# Substitutions in a minibinder against a putative gamma-glutamylcyclotransferase

Target, a putative gamma-glutamylcyclotransferase from Gammaproteobacteria: MSDHLFCYGTLMEPRVLQMVTGKDFTLQDATLIGYSRYLVKGADYPGVVQNPAGETVGKLCLGVTASHLKALDRFEGDLYRRQLVKVKGHLGRTVNAWCYIVPRRAAMRLTKQEWMLEDYRVQFMKRYNIPLLP

Starting binder: DEEEEEALAALIFVIIRMIKHQGGGGGSYRPTLEEAKANVRELRRKRGISKRLIREAVRILKEEFKNNEYIQEYLDALAEV

Predicted complex (target, then binder):
Amino acid sequence: MSDHLFCYGTLMEPRVLQMVTGKDFTLQDATLIGYSRYLVKGADYPGVVQNPAGETVGKLCLGVTASHLKALDRFEGDLYRRQLVKVKGHLGRTVNAWCYIVPRRAAMRLTKQEWMLEDYRVQFMKRYNIPLLP
Amino acid sequence: DEEEEEALAALIFVIIRMIKHQGGGGGSYRPTLEEAKANVRELRRKRGISKRLIREAVRILKEEFKNNEYIQEYLDALAEV
């Protein structure tokens, strides 16, 4: 059973990951081969769908327990299927990691717009008028 | 400060995910009052998530969703705990 999770969306924000799981994780750079990342229709967050020519740059989270995965499953909801995927890790080595995948039968739930974390940060803060706290 | 702003943004995002609709065609998810209280208790157990921060997030979200009675009731339950 793998204790790795590949994060490609809002879970790359450490505070989001901490609030969902209860643990602070150190994240490592990683790349998911064979998938493309797109914005979910009507949402602020992305999904990845199988695309043999694609790749998705993200983060690898280590030391994930079954309890953490249960909390993540509840948080991510029914759009995604959690499955093991091959990820190219820090030193170019391939490892197996859990990943929340949009199945191809649900691909119509995605736009064709690439999702980028920095775009999300800017748009989210602007949308909700998050003030600077003293 | 920037650390509190980032924490506030993350908290607002997490709360929205807890209350928002499941996909465009799947109907509305509306957690019960008891589910809302349980969610807040879980958030409070995480270190660094203060009652003050929860109240600030609720204040922002109540204004954003001011015309949604169900979300207002959910947010009231969050602030109560």

All structures and binding effects here were predicted rather than measured, and could be mistaken.

## Central helix 1 and its neighbours

Making p.Ala10Met and p.Arg47Leu in the starting binder sent predicted binding sharply down. Binder Ala10 had nestled against the target's Arg15, Val16 and Met19, while loop residue Arg47 only grazed target Gln18. The candidate could not be placed reliably. Methionine may have been too large for alanine's niche, though the two substitutions were not separated.

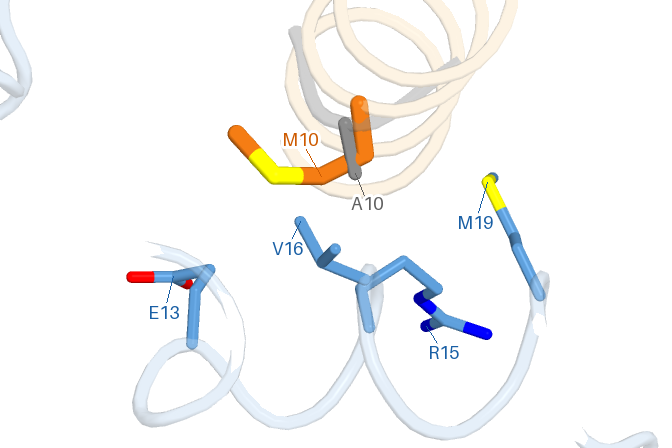
The p.Ala10Met site by target Arg15, Val16 and Met19, with the old side chain gray, the new one orange and target residues blue. Dashes in these pictures mark polar contacts in a single prediction; a bond that most other predictions lack is treated as absent in the text.

Relative to the working design, still the starting sequence, p.Phe13Ile with p.Arg17Leu greatly weakened the modelled association. Binder Phe13 had lain among target Thr10, Val16, Tyr45, Tyr120 and Phe124. Its neighbour Arg17 had packed against target Tyr45 and Phe75, hydrogen-bonded to the backbone and formed a salt bridge with Glu76. No dependable binding mode remained, plausibly because aliphatic side chains replaced neither the ring nor the charge.

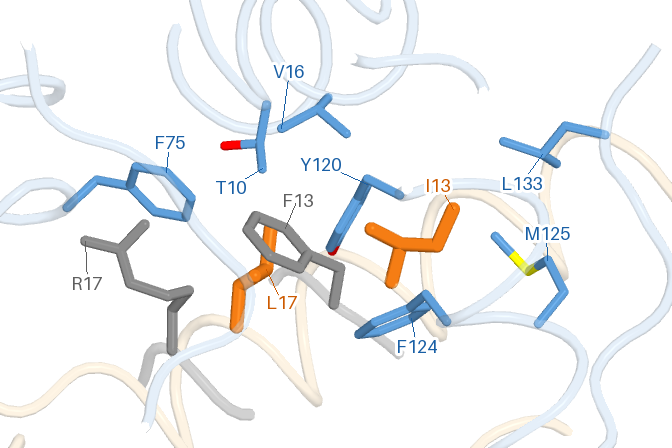
The p.Phe13Ile and p.Arg17Leu sites with target Val16, Phe75, Tyr120 and Phe124.

Bearing p.Ile60Gly and p.Glu64Phe in helix 3, the binder was predicted to bind far less strongly. Ile60 had brushed target Tyr128 and Pro131, and Glu64 had leaned on Tyr128. The new placement was uncertain, but glycine could have destabilized the helix.

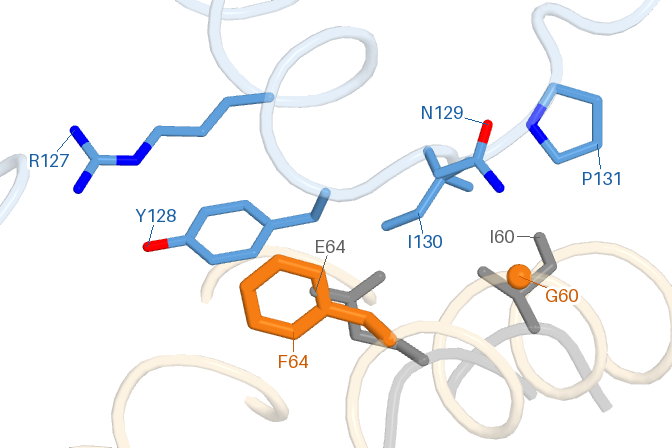
The p.Ile60Gly and p.Glu64Phe sites near target Arg127, Tyr128 and Pro131.

## The ends of helix 1 and the supporting helices

For p.Glu5Tyr with p.Lys20Arg, computed affinity was similar to the working design's. Binder position 5 traded target Leu132 for Ile130 and Pro131, Arg20 just reached target Gly42, and binder Ala9 settled against target Met125. The rearranged packing brought no clear benefit, and neither substitution was kept.

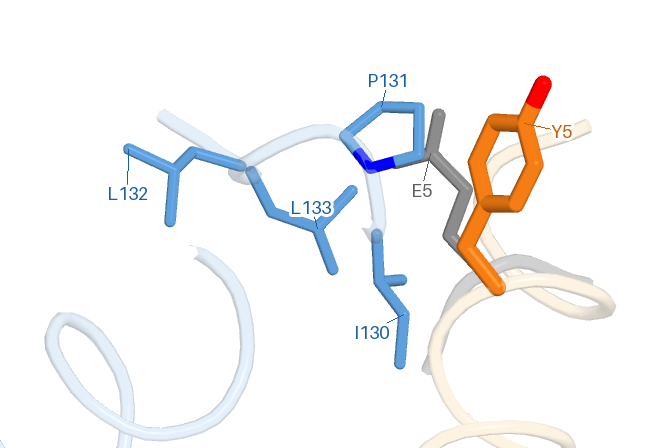
The p.Glu5Tyr site beside target Ile130, Pro131, Leu132 and Leu133.

With p.Glu3Asp and p.Ala9Leu, predicted binding stayed put. The shorter acid preserved the salt bridge to target Arg15, and Leu9 packed against target Phe124 and Met125, which alanine had only skimmed. There was apparently room for leucine, but the working design stood.

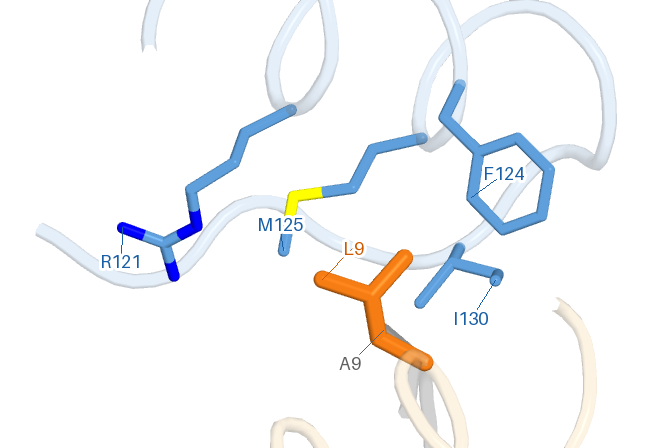
The p.Ala9Leu site facing target Phe124, Met125 and Ile130.

The pair p.Gln22Arg and p.Leu61Asn weakened the modelled association severely, leaving no trustworthy complex. Binder Gln22 had made no steady contact and Leu61 only a glancing one with target Tyr128, so the contacts explained little. Losing a leucine might have disturbed the binder's own packing.

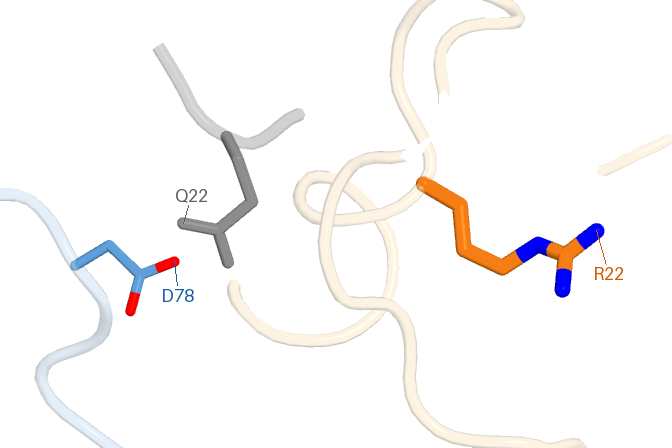
The p.Gln22Arg site near target Asp78, with the variant overlaid on the earlier pose.

Carrying p.Glu6Phe and p.Leu43Asn, the binder was expected to bind less strongly. Glu6 had packed and paired its charge with target Arg15, while Leu43 in helix 2 had rested on target Met19. The candidate's position was unresolved, but a polar amide seemed a poor partner for methionine.

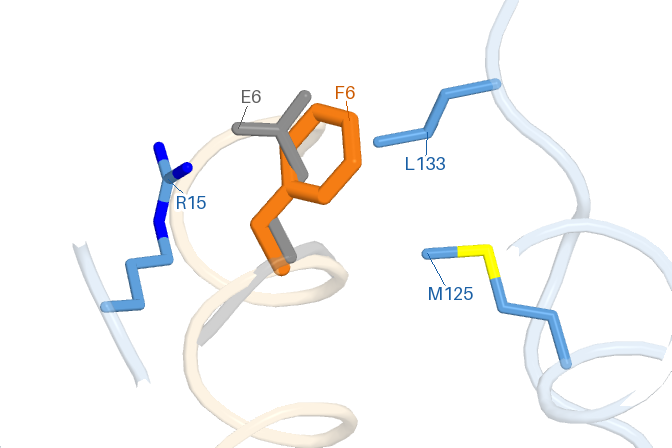
The p.Glu6Phe site with target Arg15, Met125 and Leu133.

## Around target Met19 and the aromatic residues

Predicted affinity for p.Lys46Met with p.Glu64Ala was about level with the working design's. Binder Lys46 had grazed target Gly22, whereas Met46 packed on Met19, and binder Arg47 gained a salt bridge to target Asp24. Ala64 still touched target Tyr128, suggesting that this contact needed no long side chain. The pair was not retained.

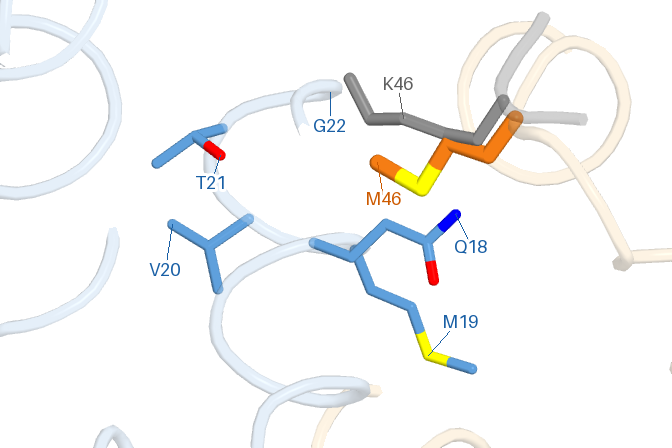
The p.Lys46Met site by target Gln18, Met19 and Gly22.

Introducing p.Glu4Asp and p.Phe13Arg lowered predicted binding and left the docking uncertain. Binder Glu4 had rested against target Leu133. The likelier cause was putting a charge into Phe13's largely aromatic pocket, although Glu4 changed too.

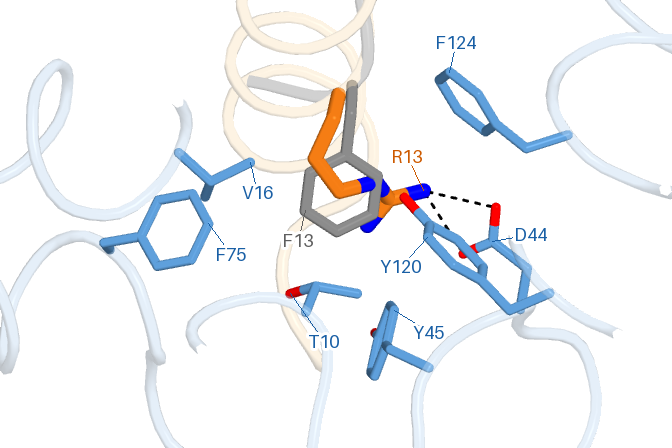
The p.Phe13Arg site among target Val16, Tyr45, Tyr120 and Phe124.

Compared with the working design, p.Leu43Gln plus p.Ile60Val greatly weakened the computed association, with no reliable pose. Again a polar residue replaced the leucine on target Met19, and again the isoleucine near target Tyr128 shrank. Either could have been responsible.

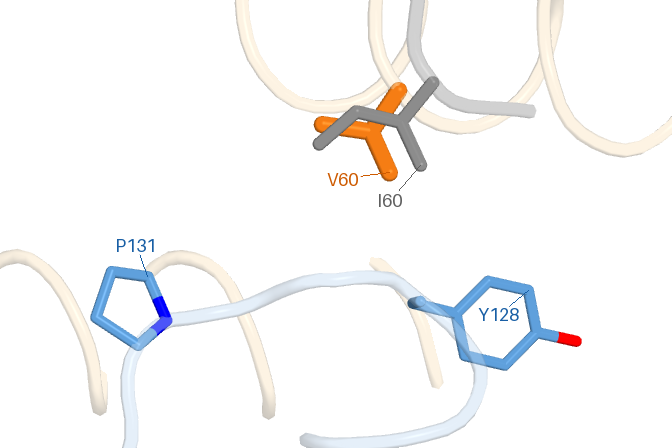
The p.Ile60Val site next to target Tyr128 and Pro131.

Bearing p.Glu6Leu and p.Phe65His, the binder was predicted to bind more strongly. Leu6 gave up the salt bridge but still packed along target Arg15. In helix 3, His65 hydrogen-bonded to target Tyr128, where phenylalanine had made no steady contact. Elsewhere, binder Val14 gained target Val16 and binder Ile16 lost Tyr128. The new hydrogen bond may have helped, though neither substitution was tested alone. This candidate became the working design.

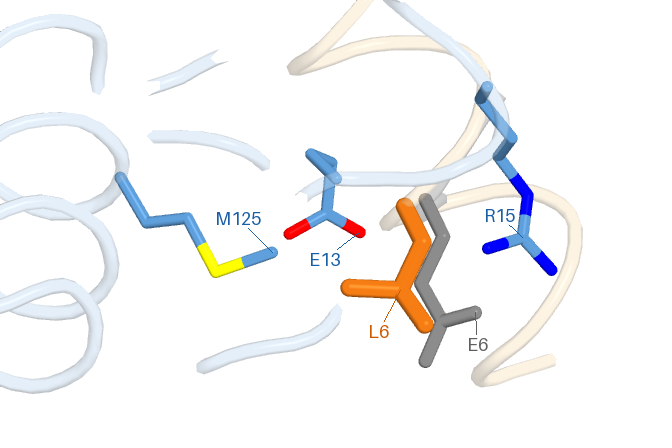
The p.Glu6Leu site with target Glu13, Arg15 and Met125.

## The rim of the interface

For p.Glu5Gln with p.Val14Ile, modelled affinity resembled that of the new working design. Binder Glu5 had packed on target Ile130 and Leu132 and hydrogen-bonded to the latter's backbone, while Gln5 lay against Pro131 instead. Ile14 held target Met19 and Phe75 but lost Val16. Both positions seemed accommodating, and neither substitution was adopted.

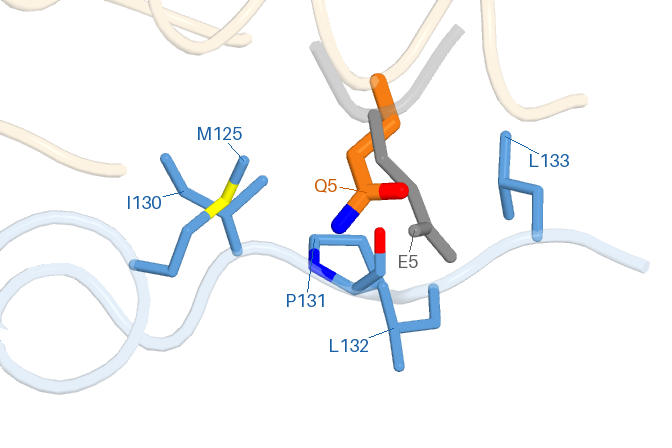
The p.Glu5Gln site alongside target Ile130, Pro131 and Leu132.

Making p.Asp1Glu and p.Gly23Gln left predicted binding where it was. Binder Asp1 had skimmed target Leu132, and Gly23 had skimmed target Asp78, Leu79 and Arg109. Neither replacement made a steady contact, so those touches probably mattered little. The working design stayed.

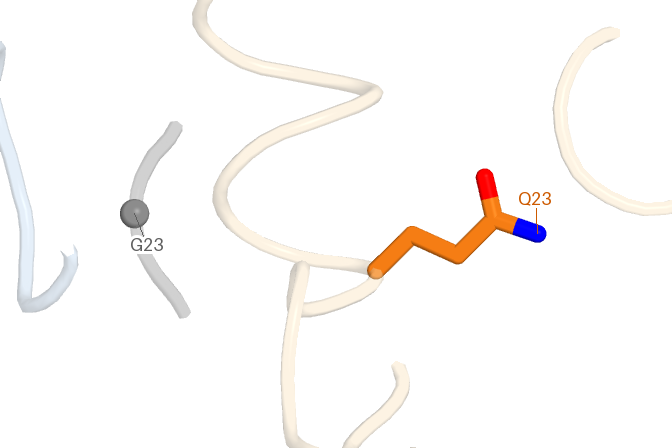
The p.Gly23Gln site with the old binder overlaid on the new pose and no target residue close enough to draw.

Together, p.Leu43Phe and p.Arg47Leu did not appreciably alter the modelled association and were not kept. Phe43 maintained the packing on target Met19, consistent with a preference for a nonpolar residue. Leu47 lost arginine's hydrogen bonds to the target backbone at Gln18, Met19 and Val20, yet still packed on Gln18 and Met19. That tolerance cast suspicion on p.Ala10Met in the first candidate, although the backgrounds differed.

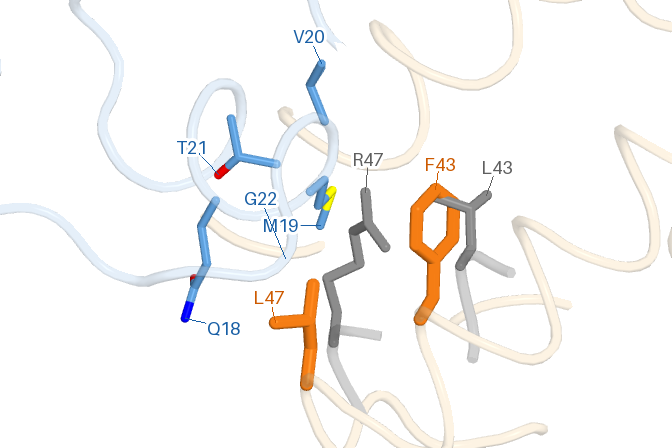
The p.Leu43Phe and p.Arg47Leu sites by target Gln18, Met19 and Gly22.

With p.Gln22Glu and p.Glu42Gln, the binder was expected to bind with much the same strength. Position 22 swapped a faint touch on target Asp78 for equally faint ones on Gly42, Tyr45 and Arg109, and binder position 42 had no steady partner before or after. This pair was also left behind.

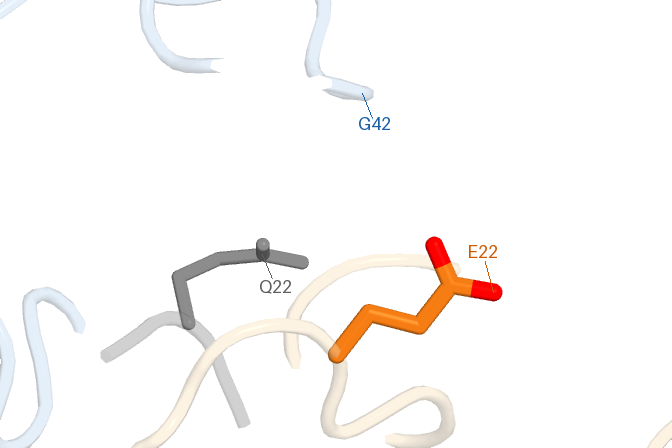
The p.Gln22Glu site near target Gly42, with the old binder overlaid on the new pose.

## The binding faces of helices 1 and 2

Computed affinity for p.Ala10Val with p.Arg17Phe was far lower than the working design's, and no credible pose emerged. Branched valine may have crowded Ala10's place against target Arg15 and Met19. Phenylalanine, like leucine earlier, could not reproduce Arg17's salt bridge and backbone hydrogen bond to target Glu76.

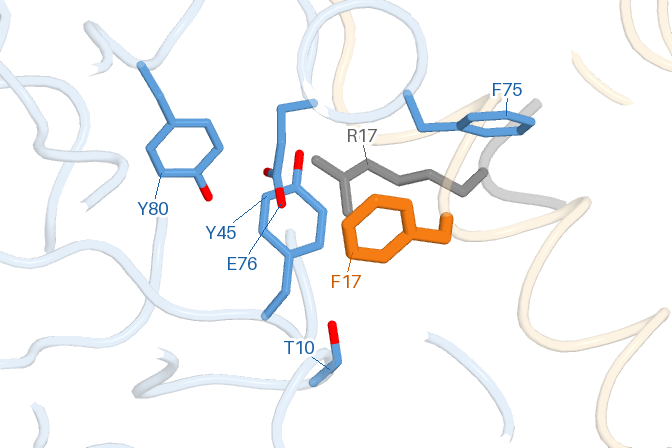
The p.Arg17Phe site among target Tyr45, Phe75 and Glu76.

Making p.Ile12Val and p.Met18Arg sent predicted binding sharply up. Val12 kept target Phe124 and Tyr128 while releasing Ile130. Binder Met18 had had no steady partner, but Arg18 packed on target Phe75, despite lying near the like-charged Arg74. Arginine can sit favorably against an aromatic ring, though these contacts did not fully explain so large a gain or divide the credit. Both substitutions entered the working design.

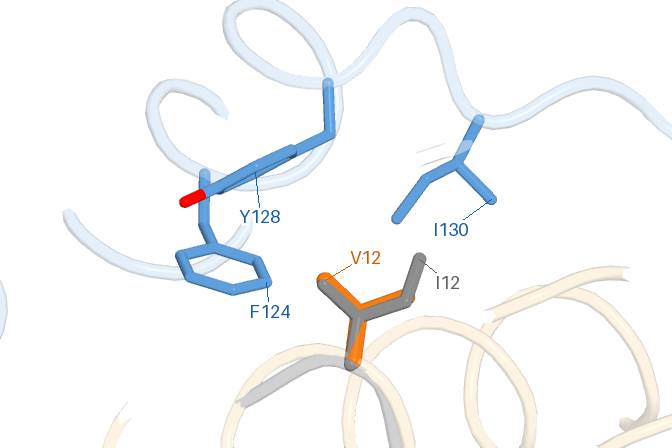
The p.Ile12Val site against target Phe124, Tyr128 and Ile130.

Relative to that working design, p.Asn39Asp with p.Lys46Met markedly weakened the modelled association. In helix 2, Asp39 lost asparagine's slight touch on target Arg74, and previously unengaged position 46 packed on target Met19. Binder Leu43 lost Met19 and Arg18 lost target Phe75, losses that new packing by binder Leu6, Ala9 and Ile16 apparently did not offset. Since Met46 had been tolerated before, Asp39 or the changed background may have mattered. The pair was dropped.

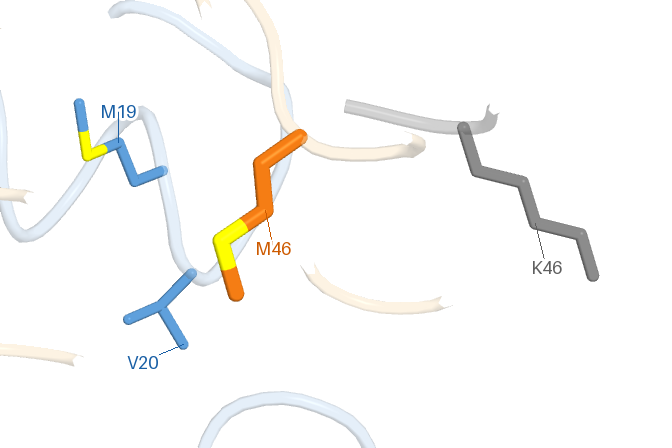
The p.Lys46Met site by target Met19 and Val20, with the old binder overlaid on the new pose.

## What the target wants from a binder

The best design carried p.Glu6Leu, p.Ile12Val, p.Met18Arg and p.Phe65His. It was predicted to bind far better than the start, with a confidently modelled interface.

Final binder: DEEEELALAALVFVIIRRIKHQGGGGGSYRPTLEEAKANVRELRRKRGISKRLIREAVRILKEEHKNNEYIQEYLDALAEV

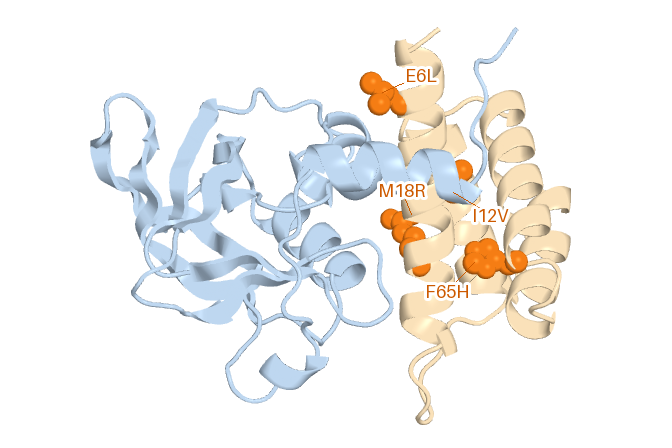
The final complex, with the target pale blue, the binder pale orange and side chains that differ from the start as orange spheres.

The predictions favored a largely nonpolar face on binder helix 1, with small Ala10 against target Arg15, Val16 and Met19, aromatic Phe13 in the pocket lined by Tyr45, Phe75, Tyr120 and Phe124, and Arg17 paired with Glu76. They also favored leucine or phenylalanine at binder position 43 over target Met19, and retaining binder Ile60 and Leu61 beside target Tyr128. The gains came as pairs: binder Leu6 on target Arg15 with His65 hydrogen-bonded to Tyr128, and binder Val12 on target Phe124 and Tyr128 with Arg18 on Phe75.

Binder positions 1, 3, 5, 9, 20, 23 and 42 tolerated the substitutions tried without predicted benefit. With the caveat that every substitution had a partner, the predictions argued against enlarging Ala10, removing Phe13's ring or Arg17's charge, shrinking Ile60, or putting a polar side chain at position 43.